Designing a nanobody against a helix-hairpin-helix protein

The surface this nanobody covers combines an arginine-rich N-terminal segment with a neighbouring patch of loops and helices bearing aromatic and acidic side chains. It belongs to a helix-hairpin-helix domain-containing protein from Actinomadura rubrisoli, and the sequence may be just one domain. Every structure and binding outcome here is a model's prediction, not an assay measurement.

Target: MVARRSSRRAEARQLAAADPMSAKQLGIGRRDLPGRSYDDGGLIDVNRVPAEIFTHFSGVTAEKAAHVIAVRTSLGGAFSSVEELMAMVELPPDLLDEVAEYAIIIR

Starting nanobody: QVQLVESGGGLVQSGDSLRLSCTASGRIVSINEAGWYRQAPGKRRELVADIGTGGFTFYADSVKGRFTISRDNTKDTVYLQMNSLKPEDTAVYYCNADLRDSEYEYWGKGTQVTVSS

Structure prediction before any mutation:
Amino acid sequence: MVARRSSRRAEARQLAAADPMSAKQLGIGRRDLPGRSYDDGGLIDVNRVPAEIFTHFSGVTAEKAAHVIAVRTSLGGAFSSVEELMAMVELPPDLLDEVAEYAIIIR
Amino acid sequence: QVQLVESGGGLVQSGDSLRLSCTASGRIVSINEAGWYRQAPGKRRELVADIGTGGFTFYADSVKGRFTISRDNTKDTVYLQMNSLKPEDTAVYYCNADLRDSEYEYWGKGTQVTVSS
Repeated sequence: MVARRSSRRAEARQLAAADPMSAKQLGIGRRDLPGRSYDDGGLIDVNRVPAEIFTHFSGVTAEKAAHVIAVRTSLGGAFSSVEELMAMVELPPDLLDEVAEYAIIIR
Repeated sequence: QVQLVESGGGLVQSGDSLRLSCTASGRIVSINEAGWYRQAPGKRRELVADIGTGGFTFYADSVKGRFTISRDNTKDTVYLQMNSLKPEDTAVYYCNADLRDSEYEYWGKGTQVTVSS
């Protein structure tokens, strides 16, 4: 039996919090990259993924995805929290649960 | 106990469409997250598409624009609509799913899709 996806996400978040370097080396949050061996349950590293990955959130257009990247750049290259991402990009409030479930910020 | 049953596979020609279904059954069942994987002979199983809690979808590059994952929670069913099929899509297709009241991810036994040129 394989642990459910949300448990794998929780485990990956714990690893990223304890050892950010190892989390980055394992490709946690980088679904855009081929050849990853660590199953992080589908996490999205919002500070490292390309714009196209954001279009996979419900209702996010290519234009909005480009805006995410522009805002990230204006903040010095990184969001510091999901709350900051939601507010600064002005994503619809009904996306909060979806974004919070899959988004990761790795120090 | 809990079973995932795939259906809708078959033999089709290049350019055709197929719709795969994956139905969860058992006690109280509620699909939370699900995915479709495929395995061609001599190859490793690969992700085709998945759908998350809020409807977040992800597609392999090889199927983007041609395949669509969706679900109907009233039927505990996940679908894969496969359009513009190519011989390279020939594989056994497996669904998997997390259930809201279970700590485990479940797999179906697979359904064969064969696309002739």

Numbering runs sequentially along each chain, with no antibody scheme. Substitutions are always in the binder, and each step is compared with the working design, meaning the best one so far.

1. E105L is predicted to underperform the working design. E105, in CDR3, pairs its backbone with target V2, packs against it, and forms salt bridges with target R5 and R8. With leucine, the model cannot place the binder confidently. Leucine could still make backbone bonds, so the missing charge is the likelier cause. E105 stays.

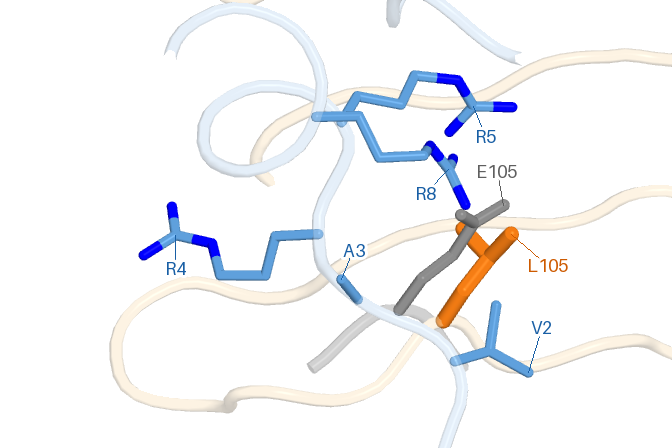
E105L beside target V2, R5 and R8, with the old side chain gray, the new one orange and target residues blue. Throughout, dashed lines are the polar contacts of just the one model drawn; the discussion ignores those that don't recur across predictions.

2. For the variant with F56A and R100K, predicted affinity falls sharply. Binder F56, in CDR2, rests against target I44, H56 and F57, while R100, in CDR3, only grazes target R4. The variant has no reliable pose. Removing a well-packed ring is the obvious suspect, but the substitutions are not tested separately. Neither is kept.

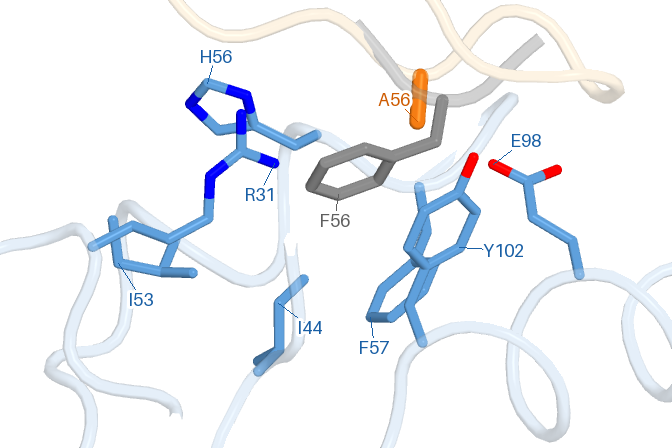
F56A among target R31, I44, H56, F57 and Y102.

3. If the binder acquires E33D, the complex is expected to be much less stable. E33, in CDR1, packs on target R5, forms a salt bridge with R9 and hydrogen-bonds to Y102. No dependable arrangement emerges with aspartate. It has the same charge but is one methylene shorter, which suggests that reach matters. E33 stays.

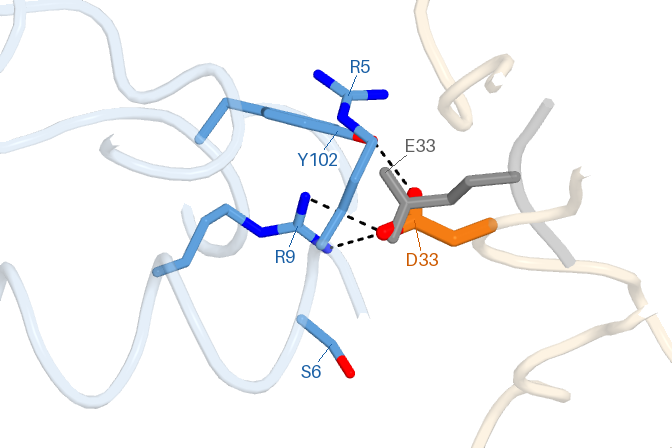
E33D with target R5, R9 and Y102.

4. The model says G55E strengthens the interface. G55, in CDR2, hardly contacts target S58 and E98. Glutamate packs against S58 and makes a backbone hydrogen bond to it, while another backbone bond to S58 moves from binder G54 to F56. No salt bridge appears, so the gain may come from a snugger loop. G55E joins the working design.

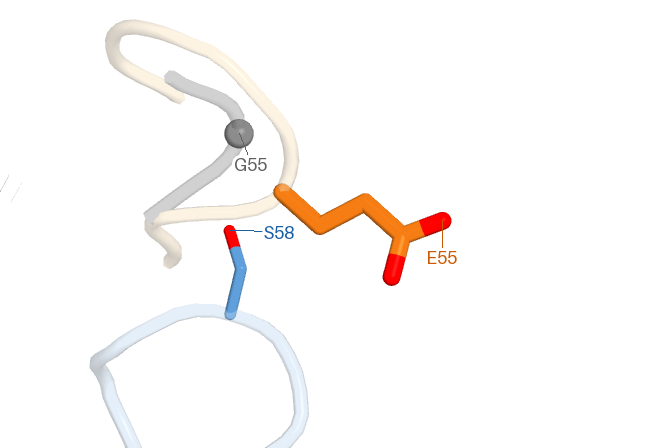
G55E next to target S58.

5. N96Y is predicted to fall far short of the working design. N96, in CDR3, hydrogen-bonds to target R5, whereas tyrosine only packs against it. Binder Y37 gains contact with target V2, binder L47 with R5, and binder D50 switches its salt bridge from R31 to R5. However, binder E33 loses hydrogen bonds to R5 and Y102. The ring seems to disrupt a polar network, and N96 stays.

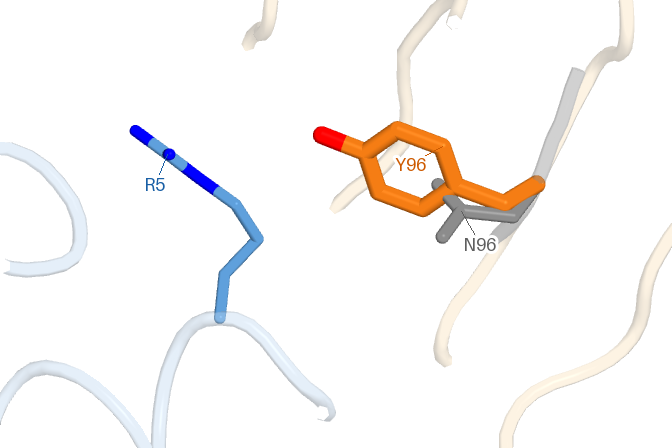
N96Y at target R5, with the old binder laid onto the new pose.

6. With G52T and E103Y together, computed affinity drops steeply. G52, in CDR2, just brushes target Y102, and E103, in CDR3, pairs backbones with target R4. The variant's placement is uncertain. Threonine might crowd a tight spot, or tyrosine might remove useful negative charge near the arginines; this step cannot tell which. Both are dropped.

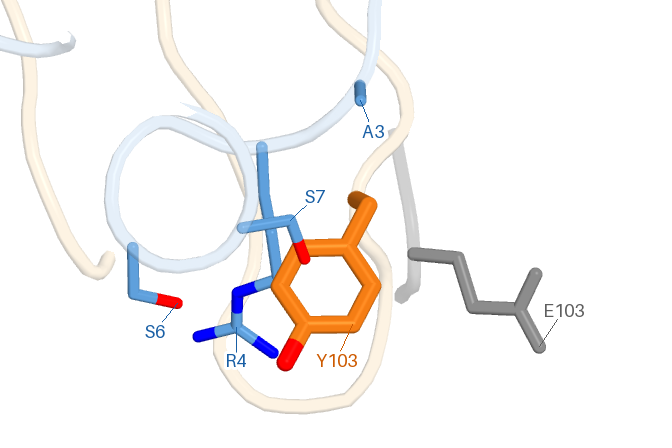
E103Y near target A3, R4, S6 and S7, with the variant laid onto the earlier pose.

7. Given G35R, the modelled complex is far less stable. G35, in CDR1, makes little contact with target R5. Arginine packs on R5 but brings positive charges together. Binder E33 loses its packing and backbone bond with R5 and ends up near the like-charged target E101, while binder F56 loses its bond to S58. Bulk and repulsion probably both contribute. G35 stays.

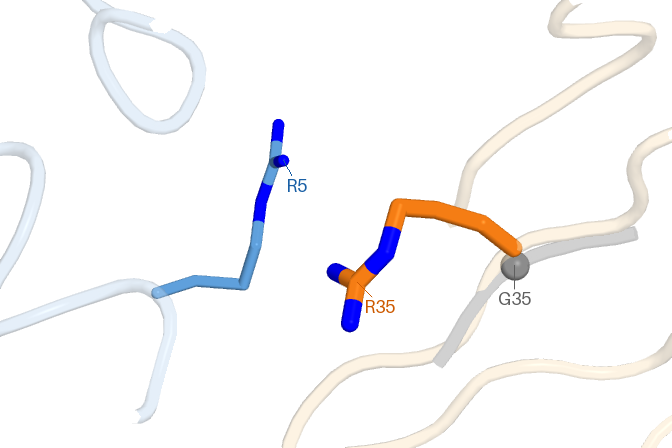
G35R beside target R5.

8. According to the model, D50K greatly weakens the interface. D50, in CDR2, forms a salt bridge with target R31, and the lysine variant finds no convincing pose. Reversing the charge plausibly turns that attraction into repulsion. D50 stays.

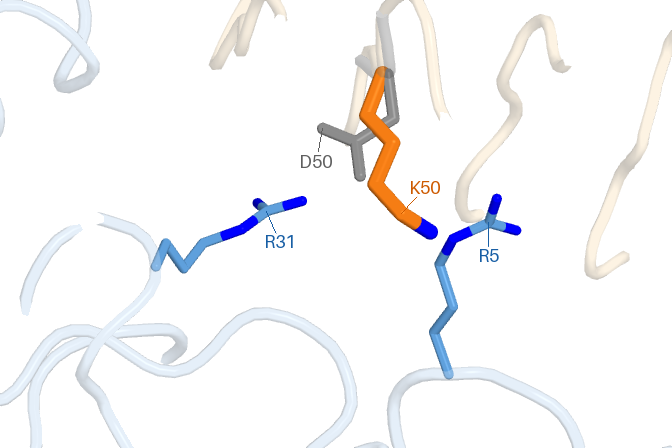
D50K with target R5 and R31, the variant laid onto the earlier pose.

9. T53V is predicted to roughly match the working design. T53, in CDR2, bonds to target Y102 through its backbone. Valine keeps that bond and adds packing on the ring, and binder D50 gains a salt bridge with target R5. The threonine hydroxyl looks dispensable, but the extra contacts bring no clear benefit, so T53V is not adopted.

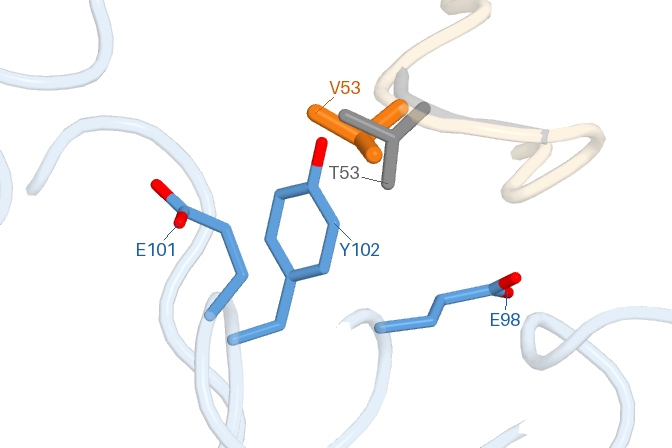
T53V facing target E98, E101 and Y102.

10. For T53V combined with Y104G, predicted affinity falls a long way. Valine meets target Y102 as before. Y104, in CDR3, packs on target M1, which glycine scarcely reaches. Binder R100 and E103 lose their backbone bonds to target R4, and binder F56 its bond to S58. Since T53V alone is neutral, Y104G is the likely cause, perhaps by loosening CDR3. Neither is kept.

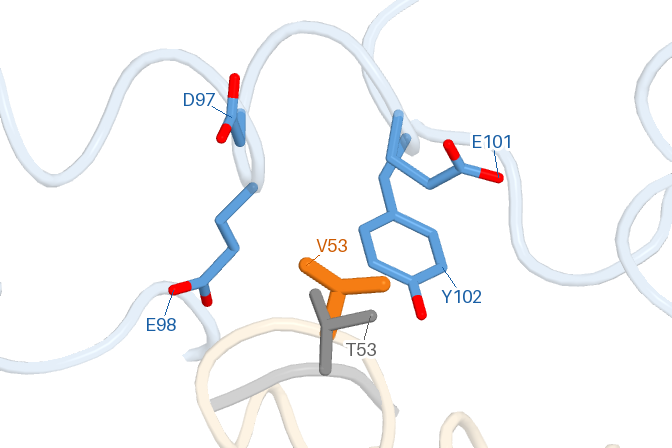
T53V with target D97, E98, E101 and Y102.

11. Once the binder carries S102R, the complex is expected to be more stable. Serine and arginine at this CDR3 position both make a backbone bond to target R4. The gains lie nearby: binder D98 picks up packing and a salt bridge with target R5, and binder L99 a backbone bond to R4. Arginine may help indirectly by settling the loop, though its own contacts do not explain the result. S102R is carried forward.

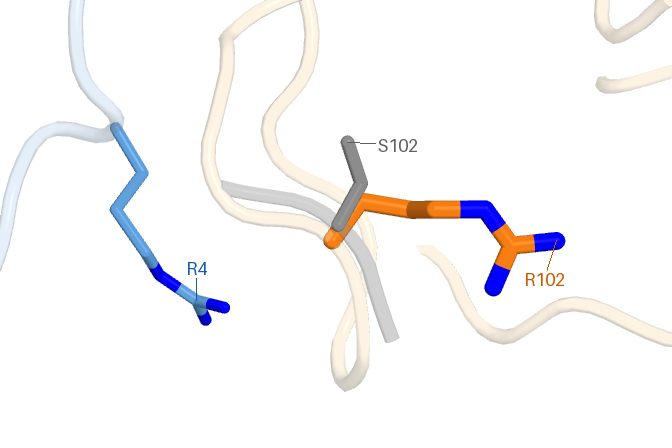
S102R next to target R4.

12. The model has T53I and F58K together strengthening the interface. Isoleucine keeps the backbone bond to target Y102 and adds packing on E98, E101 and Y102. In CDR2, lysine packs on target R31 and H56 as phenylalanine does, and adds a hydrogen bond to the R31 backbone. Binder D50 trades R31 for R5, and binder F56 gains packing on R31 but loses its bond to S58. Either substitution could be responsible, and both are kept.

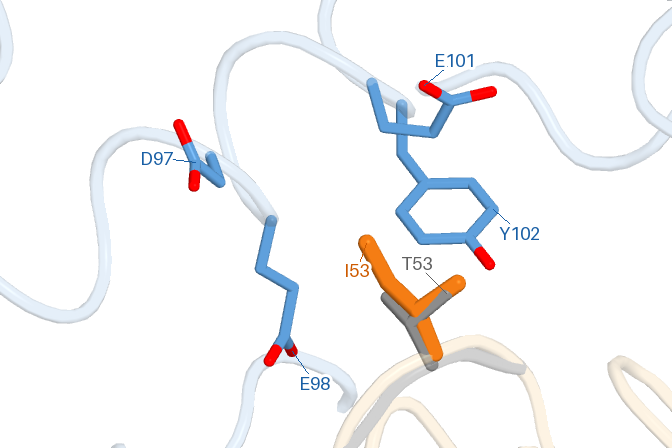
T53I against target D97, E98, E101 and Y102.

13. I53Y with E55Q is predicted to do worse than the working design. Tyrosine retains the contacts with target E101 and Y102 but loses E98. Glutamine keeps the backbone bond to target S58 but no longer packs on it. Each gives up some packing, so the blame cannot be assigned to one. Both are dropped.

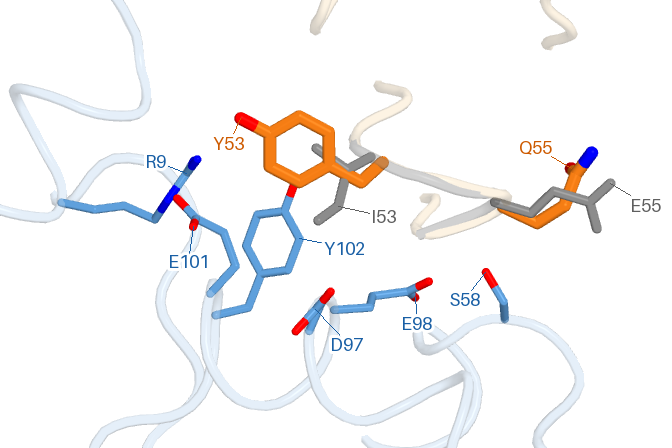
I53Y and E55Q with target S58, E98, E101 and Y102.

14. For the A34L variant, computed affinity falls heavily. Neither residue at this CDR1 position does more than graze target R5, yet the pose shifts. Binder I53 loses its packing on target E101 and swaps its backbone bond from Y102 to R31, while binder E55 loses its bond to S58. Binder E33 gains a salt bridge with R5 and packing on Y102. Leucine may disturb the nanobody's own packing. A34 stays.

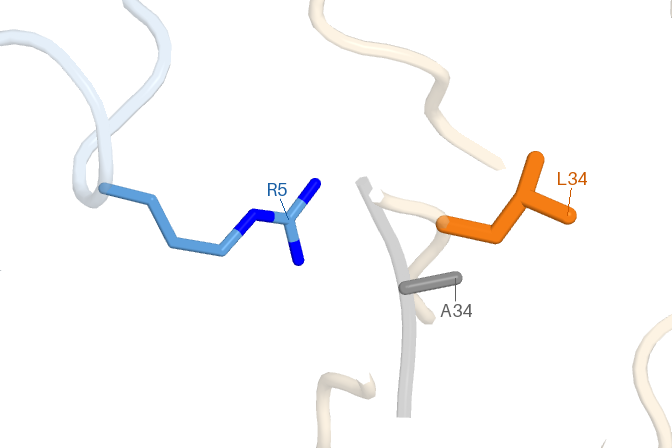
A34L near target R5.

15. Should the binder take E33K, the predicted complex is much less stable. The glutamate's contacts with target R5, R9 and Y102 give way to a pose the model does not trust. Lysine would put positive charge beside two arginines. Taken with E33D, this suggests the site needs both negative charge and glutamate's length. E33 stays.

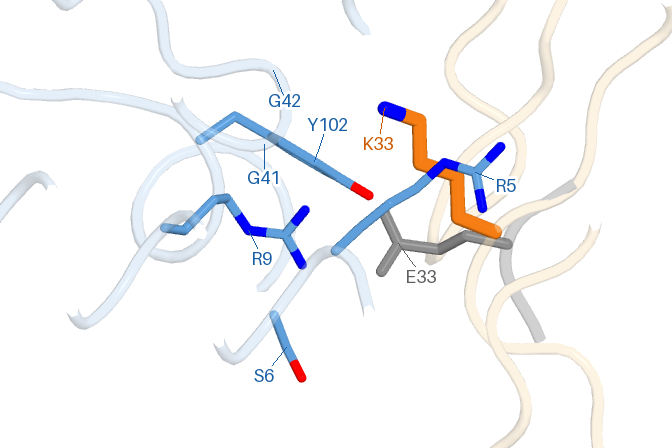
E33K with target R5, R9 and Y102, the variant laid onto the earlier pose.

16. The model says R100D weakens the interface considerably. By now, binder R100 makes a backbone bond to target R4, which aspartate hardly touches. Binder E55 loses its packing on target S58, and binder K58 sits close to the like-charged target R31. An acid might seem suited to R4, but loop shape may matter more here. R100 stays.

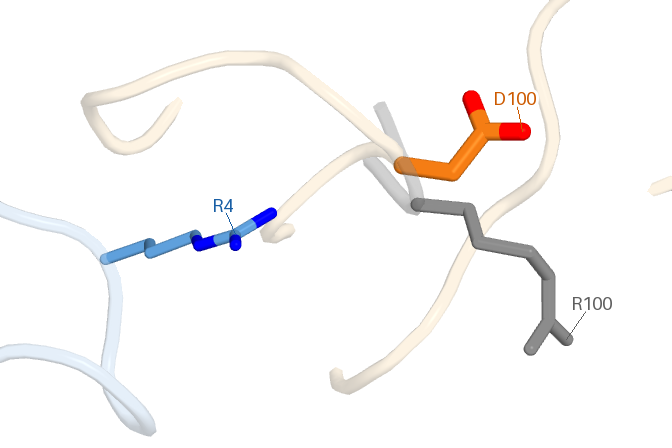
R100D beside target R4.

The best design carries T53I, G55E, F58K and S102R. It is predicted to bind far better than the start, with a confidently modelled interface.

Final nanobody: QVQLVESGGGLVQSGDSLRLSCTASGRIVSINEAGWYRQAPGKRRELVADIGIGEFTKYADSVKGRFTISRDNTKDTVYLQMNSLKPEDTAVYYCNADLRDREYEYWGKGTQVTVSS

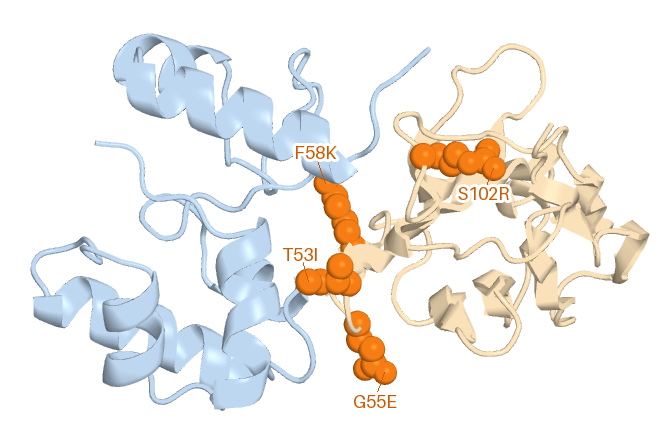
The whole final complex, with the target pale blue, the binder pale orange and side chains that differ from the start as orange spheres.

Along the target's N-terminal segment, the predictions favor acids that meet the arginines: binder E33 at R9, D50 and D98 at R5, and E105 at R8, with the small polar N96 also bonding to R5. CDR3 pairs its backbone with target V2 and R4 and lays the Y104 ring on M1 and V2. Arginine is favored at binder positions 100 and 102, where the bonds to R4 come from the backbone.

On the neighbouring patch, the predictions favor close packing from CDR2: an aromatic at binder position 56 against target I44, H56 and F57, and glutamate at 55 against S58. Isoleucine at 53 and lysine at 58 are favored as a pair, with lysine reaching the target R31 backbone.

They argue against shortening E33, reversing the charge of E33 or D50, making E105 hydrophobic, stripping the ring from Y104 and probably F56, or putting large side chains at binder positions 34, 35 and 96.